Nanobody design notes: SnoaL-like domain-containing protein (bacterial)

The target is a SnoaL-like domain-containing protein from Bacteria, possibly one domain of a longer chain, and the binder is a nanobody. Residues in both are numbered sequentially along the chains shown here.

Target sequence: MTATSEWLDGYLTAWRTKDADDIRAIFTDDAEYLFHPYDAEPLRGIDAIIASWQEPEPAEPVVDFEVLIEDDRLGIVRGRTEYPGHATYLNLWEVHLAGDGRARRFVEWYMTVPDDDDAAVAAGATGGDVTS

Starting nanobody, the first working design: QVQLVEYGGGSVQAGGYLRLSCVASGSISSFNAMGWYRQAPGKERELVASIFSDGKTYYADSVKGRFTISRDNAKNTVYLQMNSLKPEDTAVYYCAAAKGSPLNYDYWGQGTQVTVSS

Structure prediction before any mutation:
């Protein structure tokens, strides 16, 4: 397990449980959580992050995430978040790790699935082969 | 510090209609999703309708076909058109908004009362 892959496992656990201690395990006390690059209004600090994560989601998400590339300070995570009947997002996350393995800065890049690509994205969501 | 304020609540007879507005103090284009929740006395808050940044919409089964959500980015406003109202639609209606792609509804209005009498 790499530092970013351990962090990702912790993220997915905290996302499922919404438990404050699980969230504290993956973000530093002074962490910044940016909802998009150059976000002028990020969540600042662990208390704000916990409060946000404990707000309701529209549905139980179906997710598929993997570490794309990393070094000892930065991980890039690629994935897909599906809210069945609501929305599907393609994600690219910047995970800026502190020395203890918690994220001190987290930046979401995301996009909605273009209508013409819905079938291809759905085929890849369960780990199936991507065909052209 | 975006704030959400609901307008348009009130009392109406069954079969009637109301249009709710949710006005944001800043640009709503930064929100990935906006929606309406409702809470009737003694019940949990439930999601009624959502509109997403790509224009797609969601409706709870209990309101599908009767309610329509829409947005006007120029006015920083989200609307809920409620037709064919039933007494079961009586509740406080809350506007909510989410940023990001884990959709957590972090922003809430104060709520507006809708009362539907038979």
């Amino acid at each position: 397990m790499t530092a970013t892959s351990e962090w990702l496992d912790g993220y997915l656990t905290a996302w499922r449980t919404k438990d404050a201690d699980d969230i504290r395990a993956i973000f530093t006390d002074d962490a910044e959580y940016l909802f998009h690059p150059y976000d002028a209004e990020p969540l600042r600090g662990i208390d704000a992050i916990i409060a946000s994560w404990q707000e309701p989601e529209p549905a139980e998400p179906v997710v598929d995430f993997e570490v794309l590339i990393e070094d000892d300070r930065l991980g890039i995570v690629r994935g897909r978040t599906e809210y069945p009947g609501h929305a599907t997002y393609l994600n690219l996350w910047e995970v800026h790790l502190a020395g203890d393995g918690r994220a001190r800065r987290f930046v979401e890049w995301y996009m909605t699935v273009p209508d013409d690509d819905d079938a291809a994205v759905a085929a890849g969501a369960t780990g199936g082969d991507v065909t052209s | 510090q975006v704030q959400l304020v609901e307008y348009g609540g009130g009392s109406v007879q069954a079969g009637g209609y109301l249009r709710l507005s949710c006005v944001a103090s800043g640009s709503i284009s930064s929100f990935n999703a906006m929606g309406w929740y409702r809470q009737a006395p003694g019940k949990e808050r439930e999601l009624v309708a959502s509109i997403f940044s790509d224009g797609k919409t969601y409706y709870a089964d209990s309101v599908k076909g009767r309610f329509t959500i829409s947005r006007d980015n120029a006015k920083n406003t989200v609307y809920l058109q409620m037709n064919s109202l039933k007494p079961e639609d009586t509740a406080v209606y809350y506007c909510a908004a989410a940023k990001g792609s884990p959709l957590n509804y972090d922003y809430w209005g104060q709520g507006t009362q809708v009362t539907v009498s038979s």

All the structures here, and every statement about binding, come from a structure prediction model; nothing has been tested in a laboratory.

The first design makes the replacement G100→N, in CDR3 of the binder. Per the model, binding moves sharply downward relative to the working design, which therefore stays as it is. G100 only grazes the target's F35, E108 and Y110, and with N100 the model no longer settles on a trustworthy placement. Since so little contact was there to lose, the likely problem is the added side chain itself: glycine has none, and this tight spot may have no room for one.

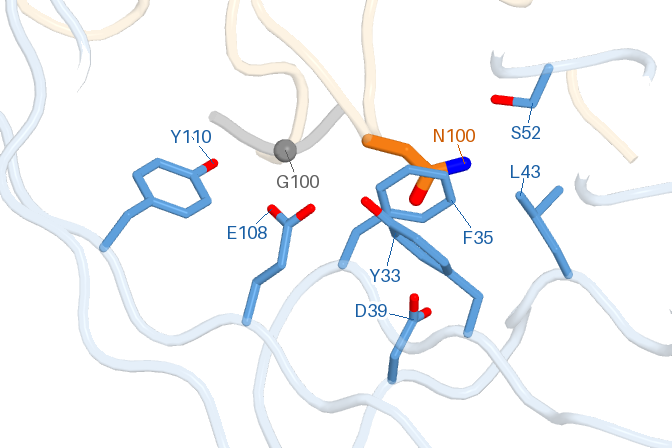
Close-up of G100→N laid onto the earlier design's pose, with the old residue gray, the new one orange and the target's residues, including F35, E108 and Y110, blue. The close-ups each come from a single predicted structure, whose polar contacts are dashed; the description keeps to bonds found in a majority of the models.

The next design puts a large aromatic at the same place, G100→F. If F100 is introduced into the binder, predicted binding to the target will weaken greatly, so G100 is kept. In principle a phenyl ring could find partners in the target's F35 and Y110, but the model offers no reliable pose in which it does. Bulk is again the simplest suspect.

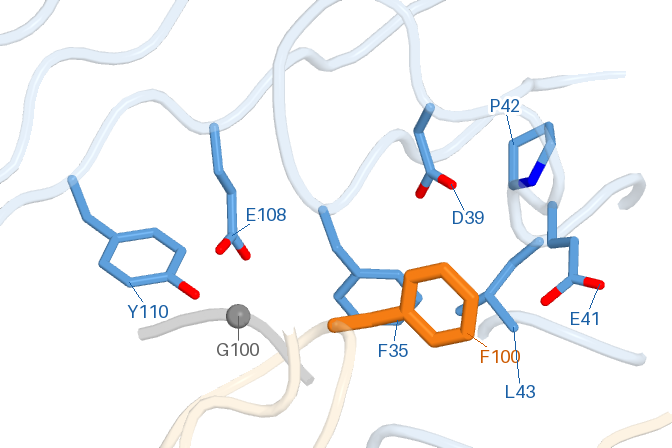
Close-up of G100→F laid onto the earlier design's pose, with the target's F35, E108 and Y110 among the residues drawn.

L103→F changes a buried-looking CDR3 residue. The predicted outcome is a large loss of binding to the target, and the replacement is dropped. L103 rests against the target's P58, Y83 and Y89, and its backbone hydrogen-bonds to Y83. With F103 the model cannot place the interface with confidence. Phenylalanine is just as greasy as leucine, so the fault probably lies in its size or flat shape rather than its polarity.

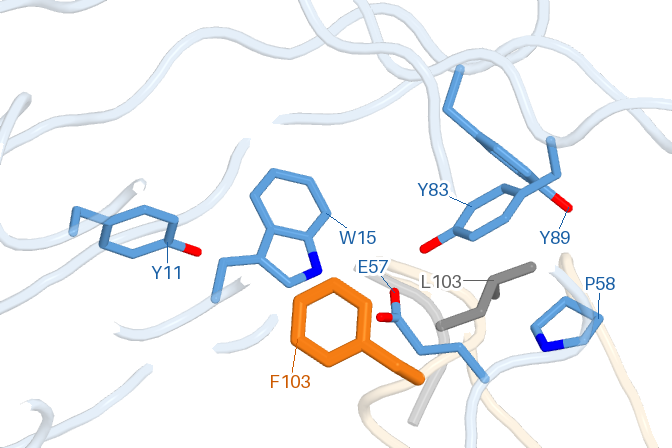
Close-up of L103→F, with the target's P58, Y83 and Y89 among the residues drawn.

N104→S shortens a polar CDR3 side chain. Against the working design, the N104→S variant loses on predicted affinity, by a clear but not extreme margin, and N104 stays. N104 sits against S52, on a helix of the target. S104 is still polar but shorter, and no dependable pose comes back for it. A plausible reading is that serine reaches less far toward the helix.

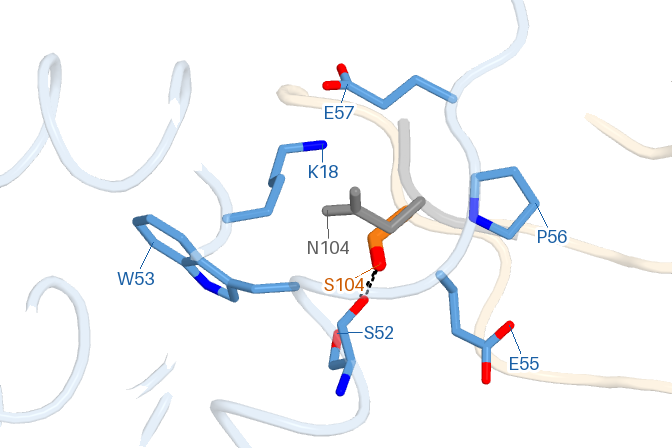
Close-up of N104→S, with the target's S52, W53 and E55 among the residues drawn.

G100→S tries the smallest of the polar side chains at the glycine position. Per the model, binding moves far downward relative to the working design, and G100 survives once more. As with N100 and F100, the predicted placement is not to be trusted. Even serine's small side chain seems too much here, which suggests that the loop needs glycine's compactness, its backbone freedom, or both.

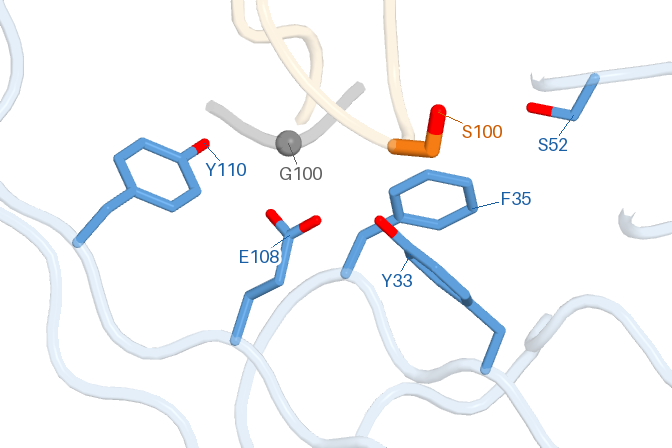
Close-up of G100→S laid onto the earlier design's pose, with the target's F35, E108 and Y110 among the residues drawn.

S101→W replaces a small polar CDR3 residue with the largest aromatic. If W101 is introduced into the binder, binding to the target is expected to weaken, so the working design is unchanged. S101 touches the target's Y89 and Y110, hydrogen-bonds to N91 through its side chain, and hydrogen-bonds to E108 through its backbone. Tryptophan is much bulkier and cannot stand in for serine's hydroxyl, and the model finds no convincing pose for it.

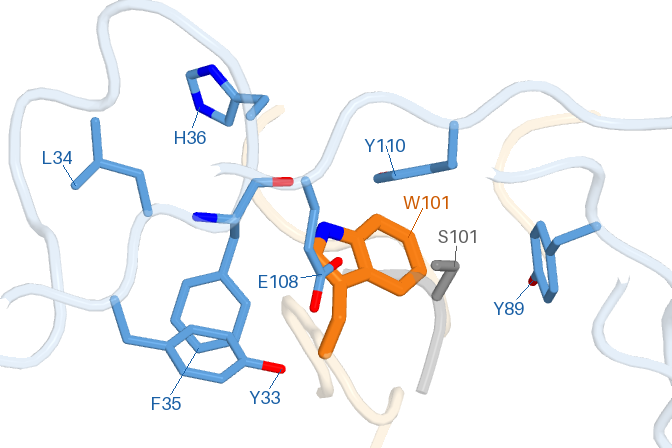
Close-up of S101→W laid onto the earlier design's pose, with the target's Y89, E108 and Y110 among the residues drawn.

Y58→M moves to CDR2 and swaps an aromatic ring for a flexible, greasy chain. The predicted outcome is a large loss of binding to the target, and Y58 remains. In the working design Y58 lies against H86, on a strand of the target. Methionine has similar reach but no ring, so the loss may reflect a preference for an aromatic partner beside the histidine. The M58 pose is too uncertain to show what replaces that contact.

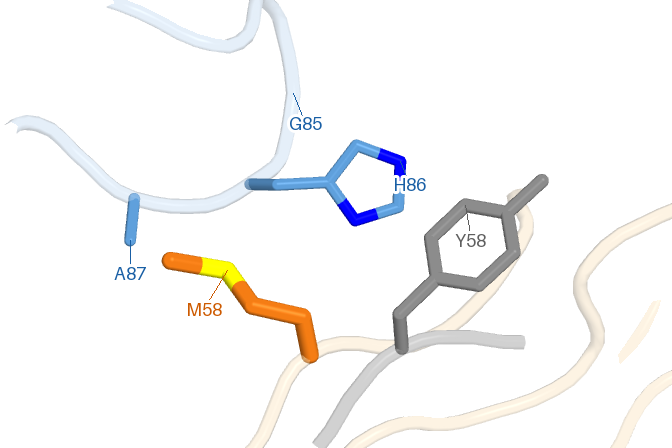
Close-up of Y58→M, with the target's G85, H86 and A87 drawn.

N32→M places the same flexible side chain in CDR1. Against the working design, the N32→M variant ties on predicted affinity, and N32 is retained. The N32 side chain hydrogen-bonds to Y89 and rests against Y89 and Y110. M32 still touches both tyrosines, but its hydrogen bond to Y89 now comes from the backbone. Elsewhere the changes go both ways: P102 gains contact with W53, for instance, while W108 loses its hydrogen bond to E55. Greasy contact with the tyrosines may make up for the lost polar side chain.

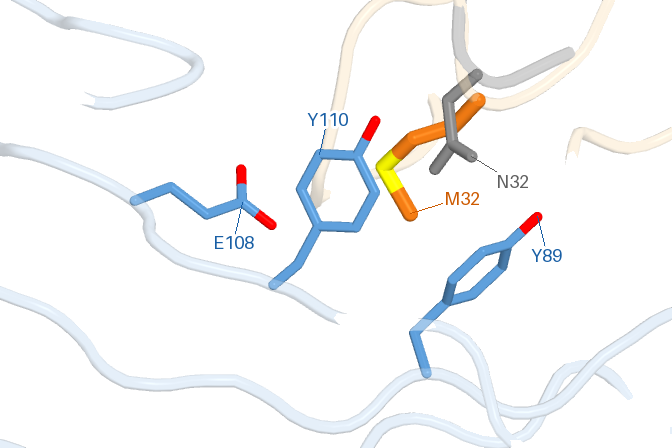
Close-up of N32→M, with the target's Y89, E108 and Y110 drawn.

S101→Y returns to the serine position with an aromatic that also carries a hydroxyl. Per the model, binding moves downward relative to the working design, and S101 is kept. This time there is a pose to examine, and it is crowded: Y101 touches W15, T81, Y89, N91, W93, E108 and Y110 and hydrogen-bonds to T81. The hydrogen bonds to N91 and E108 are gone. More contact has not meant better predicted binding, perhaps because a large side chain disturbs a spot that suits a small one.

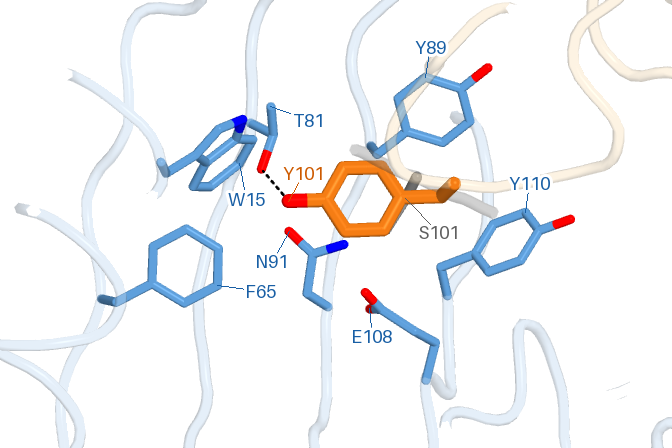
Close-up of S101→Y, with the target's W15, T81, Y89, N91, E108 and Y110 among the residues drawn.

Y105→W exchanges one CDR3 aromatic for a larger one. If W105 is introduced into the binder, binding to the target is predicted to improve, and the replacement is carried forward. Y105 rests on P58, in a loop of the target, and shares a backbone-to-backbone hydrogen bond with P56. W105 keeps both and also reaches P56 and E57 with its side chain. The wider ring system probably covers more of this proline-rich loop.

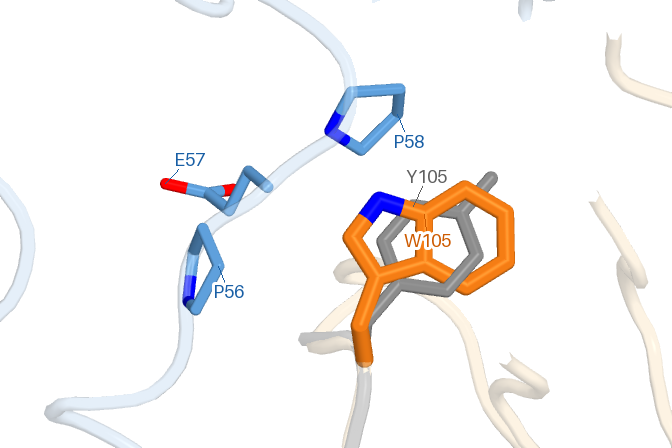
Close-up of Y105→W, with the target's P56, E57 and P58 drawn.

N104→R, made on the design that now carries W105, puts a long, positively charged side chain beside the target's helix. The predicted outcome is a large gain in binding to the target, and R104 joins the working design. N104 touched S52, whereas R104 lies against the neighboring W53. Arginine's length and charge suit it to resting on an aromatic ring, which may be the source of the gain. It also fits the earlier result, in which the shorter S104 did worse than asparagine.

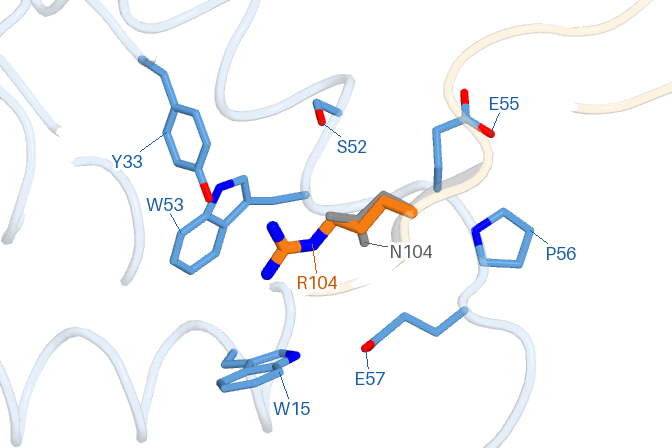
Close-up of N104→R, with the target's S52, W53 and E55 among the residues drawn.

Y58→N tests a smaller, polar side chain at the CDR2 tyrosine. Against the working design, the Y58→N variant loses on predicted affinity, so Y58 stays. N58 keeps contact with H86, and its side chain gains a hydrogen bond to the backbone of G85. That extra bond evidently does not compensate in the model. Like methionine, asparagine lacks the aromatic ring, and that shared absence is the likeliest reason both fall short.

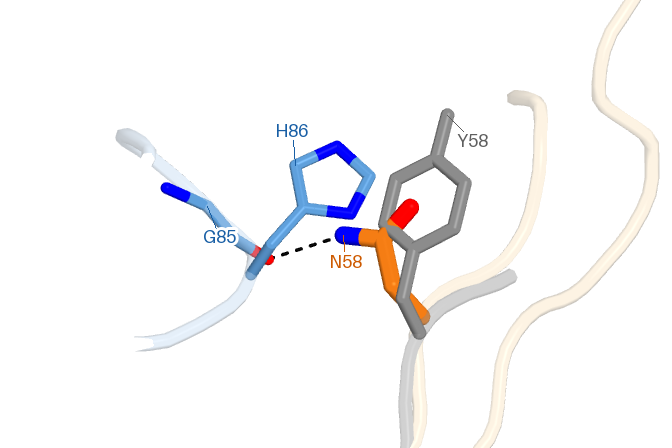
Close-up of Y58→N, with the target's G85 and H86 drawn.

L103→F is made again, now alongside R104 and W105. Per the model, binding moves far downward relative to the working design, and L103 is kept. Here F103 can be placed, and it shows the same contacts as leucine: P58, Y83 and Y89, plus the backbone hydrogen bond to Y83. The only listed loss is between W105 and E57, which hardly explains so large a drop. A poorer fit of the flat ring is possible, but the contacts do not demonstrate it.

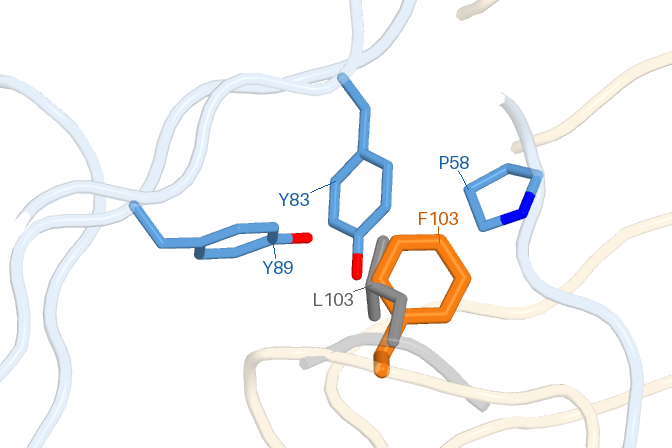
Close-up of L103→F in the later working design, with the target's P58, Y83 and Y89 drawn.

G100→N is also repeated on the updated design. If N100 is introduced into the binder, binding to the target is predicted to weaken greatly, and glycine holds its place. The model again gives no pose worth relying on. The changes at 104 and 105 have not made this position more tolerant, in keeping with the idea that a side chain does not fit.

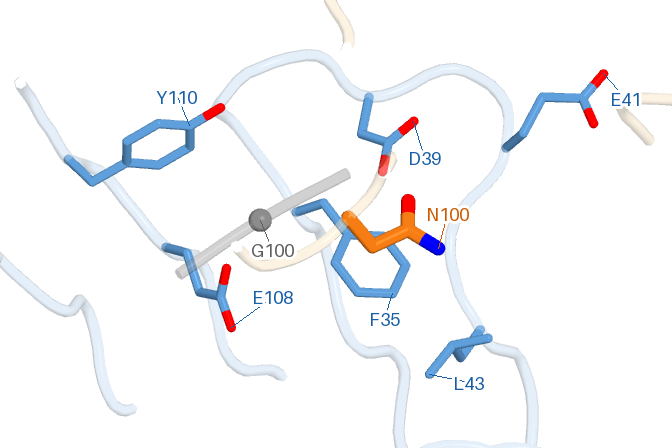
Close-up of G100→N laid onto the later working design's pose, with the target's F35, E108 and Y110 among the residues drawn.

D54→S removes a negative charge from CDR2. The predicted outcome is no real change in binding to the target, and D54 is left in place. Both the aspartate and the serine rest against T112, in a loop of the target. Both are small and polar, and the aspartate's charge has no listed partner on the target, so it is reasonable that little depends on it.

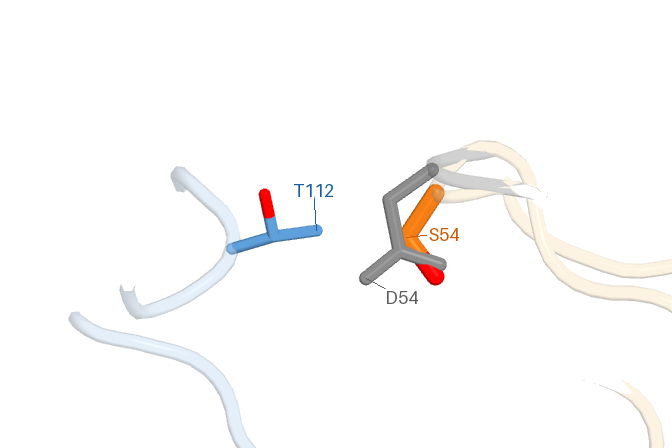
Close-up of D54→S, with the target's T112 drawn.

S101→R puts a long, charged side chain at the CDR3 serine. Against the working design, the S101→R variant loses heavily on predicted affinity, and serine is kept. In the current pose S101 touches Y89 and Y110, and it hydrogen-bonds to N91 through both side chain and backbone and to E108 through its backbone. No credible pose emerges with R101. Although E108 is acidic and close by, arginine's charge does not rescue it; its size is the more probable obstacle, as with tryptophan and tyrosine.

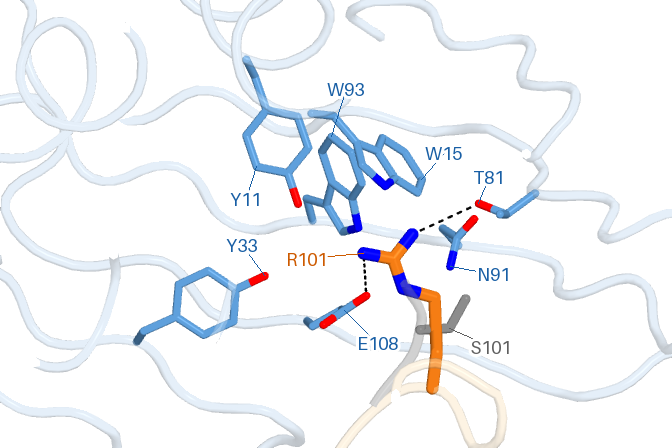
Close-up of S101→R laid onto the earlier design's pose, with the target's W15, N91 and E108 among the residues drawn.

The best design overall is the starting nanobody with N104→R + Y105→W, and its binding is predicted to be far better than that of the start.

Final nanobody sequence: QVQLVEYGGGSVQAGGYLRLSCVASGSISSFNAMGWYRQAPGKERELVASIFSDGKTYYADSVKGRFTISRDNAKNTVYLQMNSLKPEDTAVYYCAAAKGSPLRWDYWGQGTQVTVSS

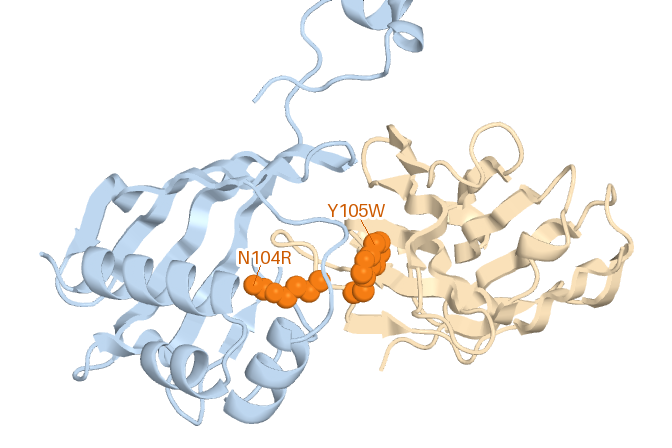
The whole final complex, with the target pale blue, the binder pale orange and the side chains that differ from the start shown as orange spheres.

What this target wants, as far as the predictions go, is a CDR3 that is compact in its first half and reaches out in its second. They favor glycine at 100, where N, F and S all fail, and a small polar residue at 101, where W, Y and R all lose. They favor leucine over phenylalanine at 103, against P58, Y83 and Y89, though the reason is unclear. At 104 they favor a long, positively charged side chain that can lie on W53, and at 105 a broad aromatic over the loop from P56 to P58. In CDR2, an aromatic at 58 beside H86 is preferred to M or N.

Other positions look more forgiving: 32 accepts N or M against Y89 and Y110, and 54 accepts D or S near T112. K99 forms a salt bridge with D39, D106 hydrogen-bonds to S52, and W108 hydrogen-bonds to E55. None of these three was varied, so they are sensible to keep but unproven even within the model. The main things to avoid are any side chain at 100, bulk at 101, and judging a replacement by its number of contacts alone, since Y101 touched more of the target and was still predicted to bind less well.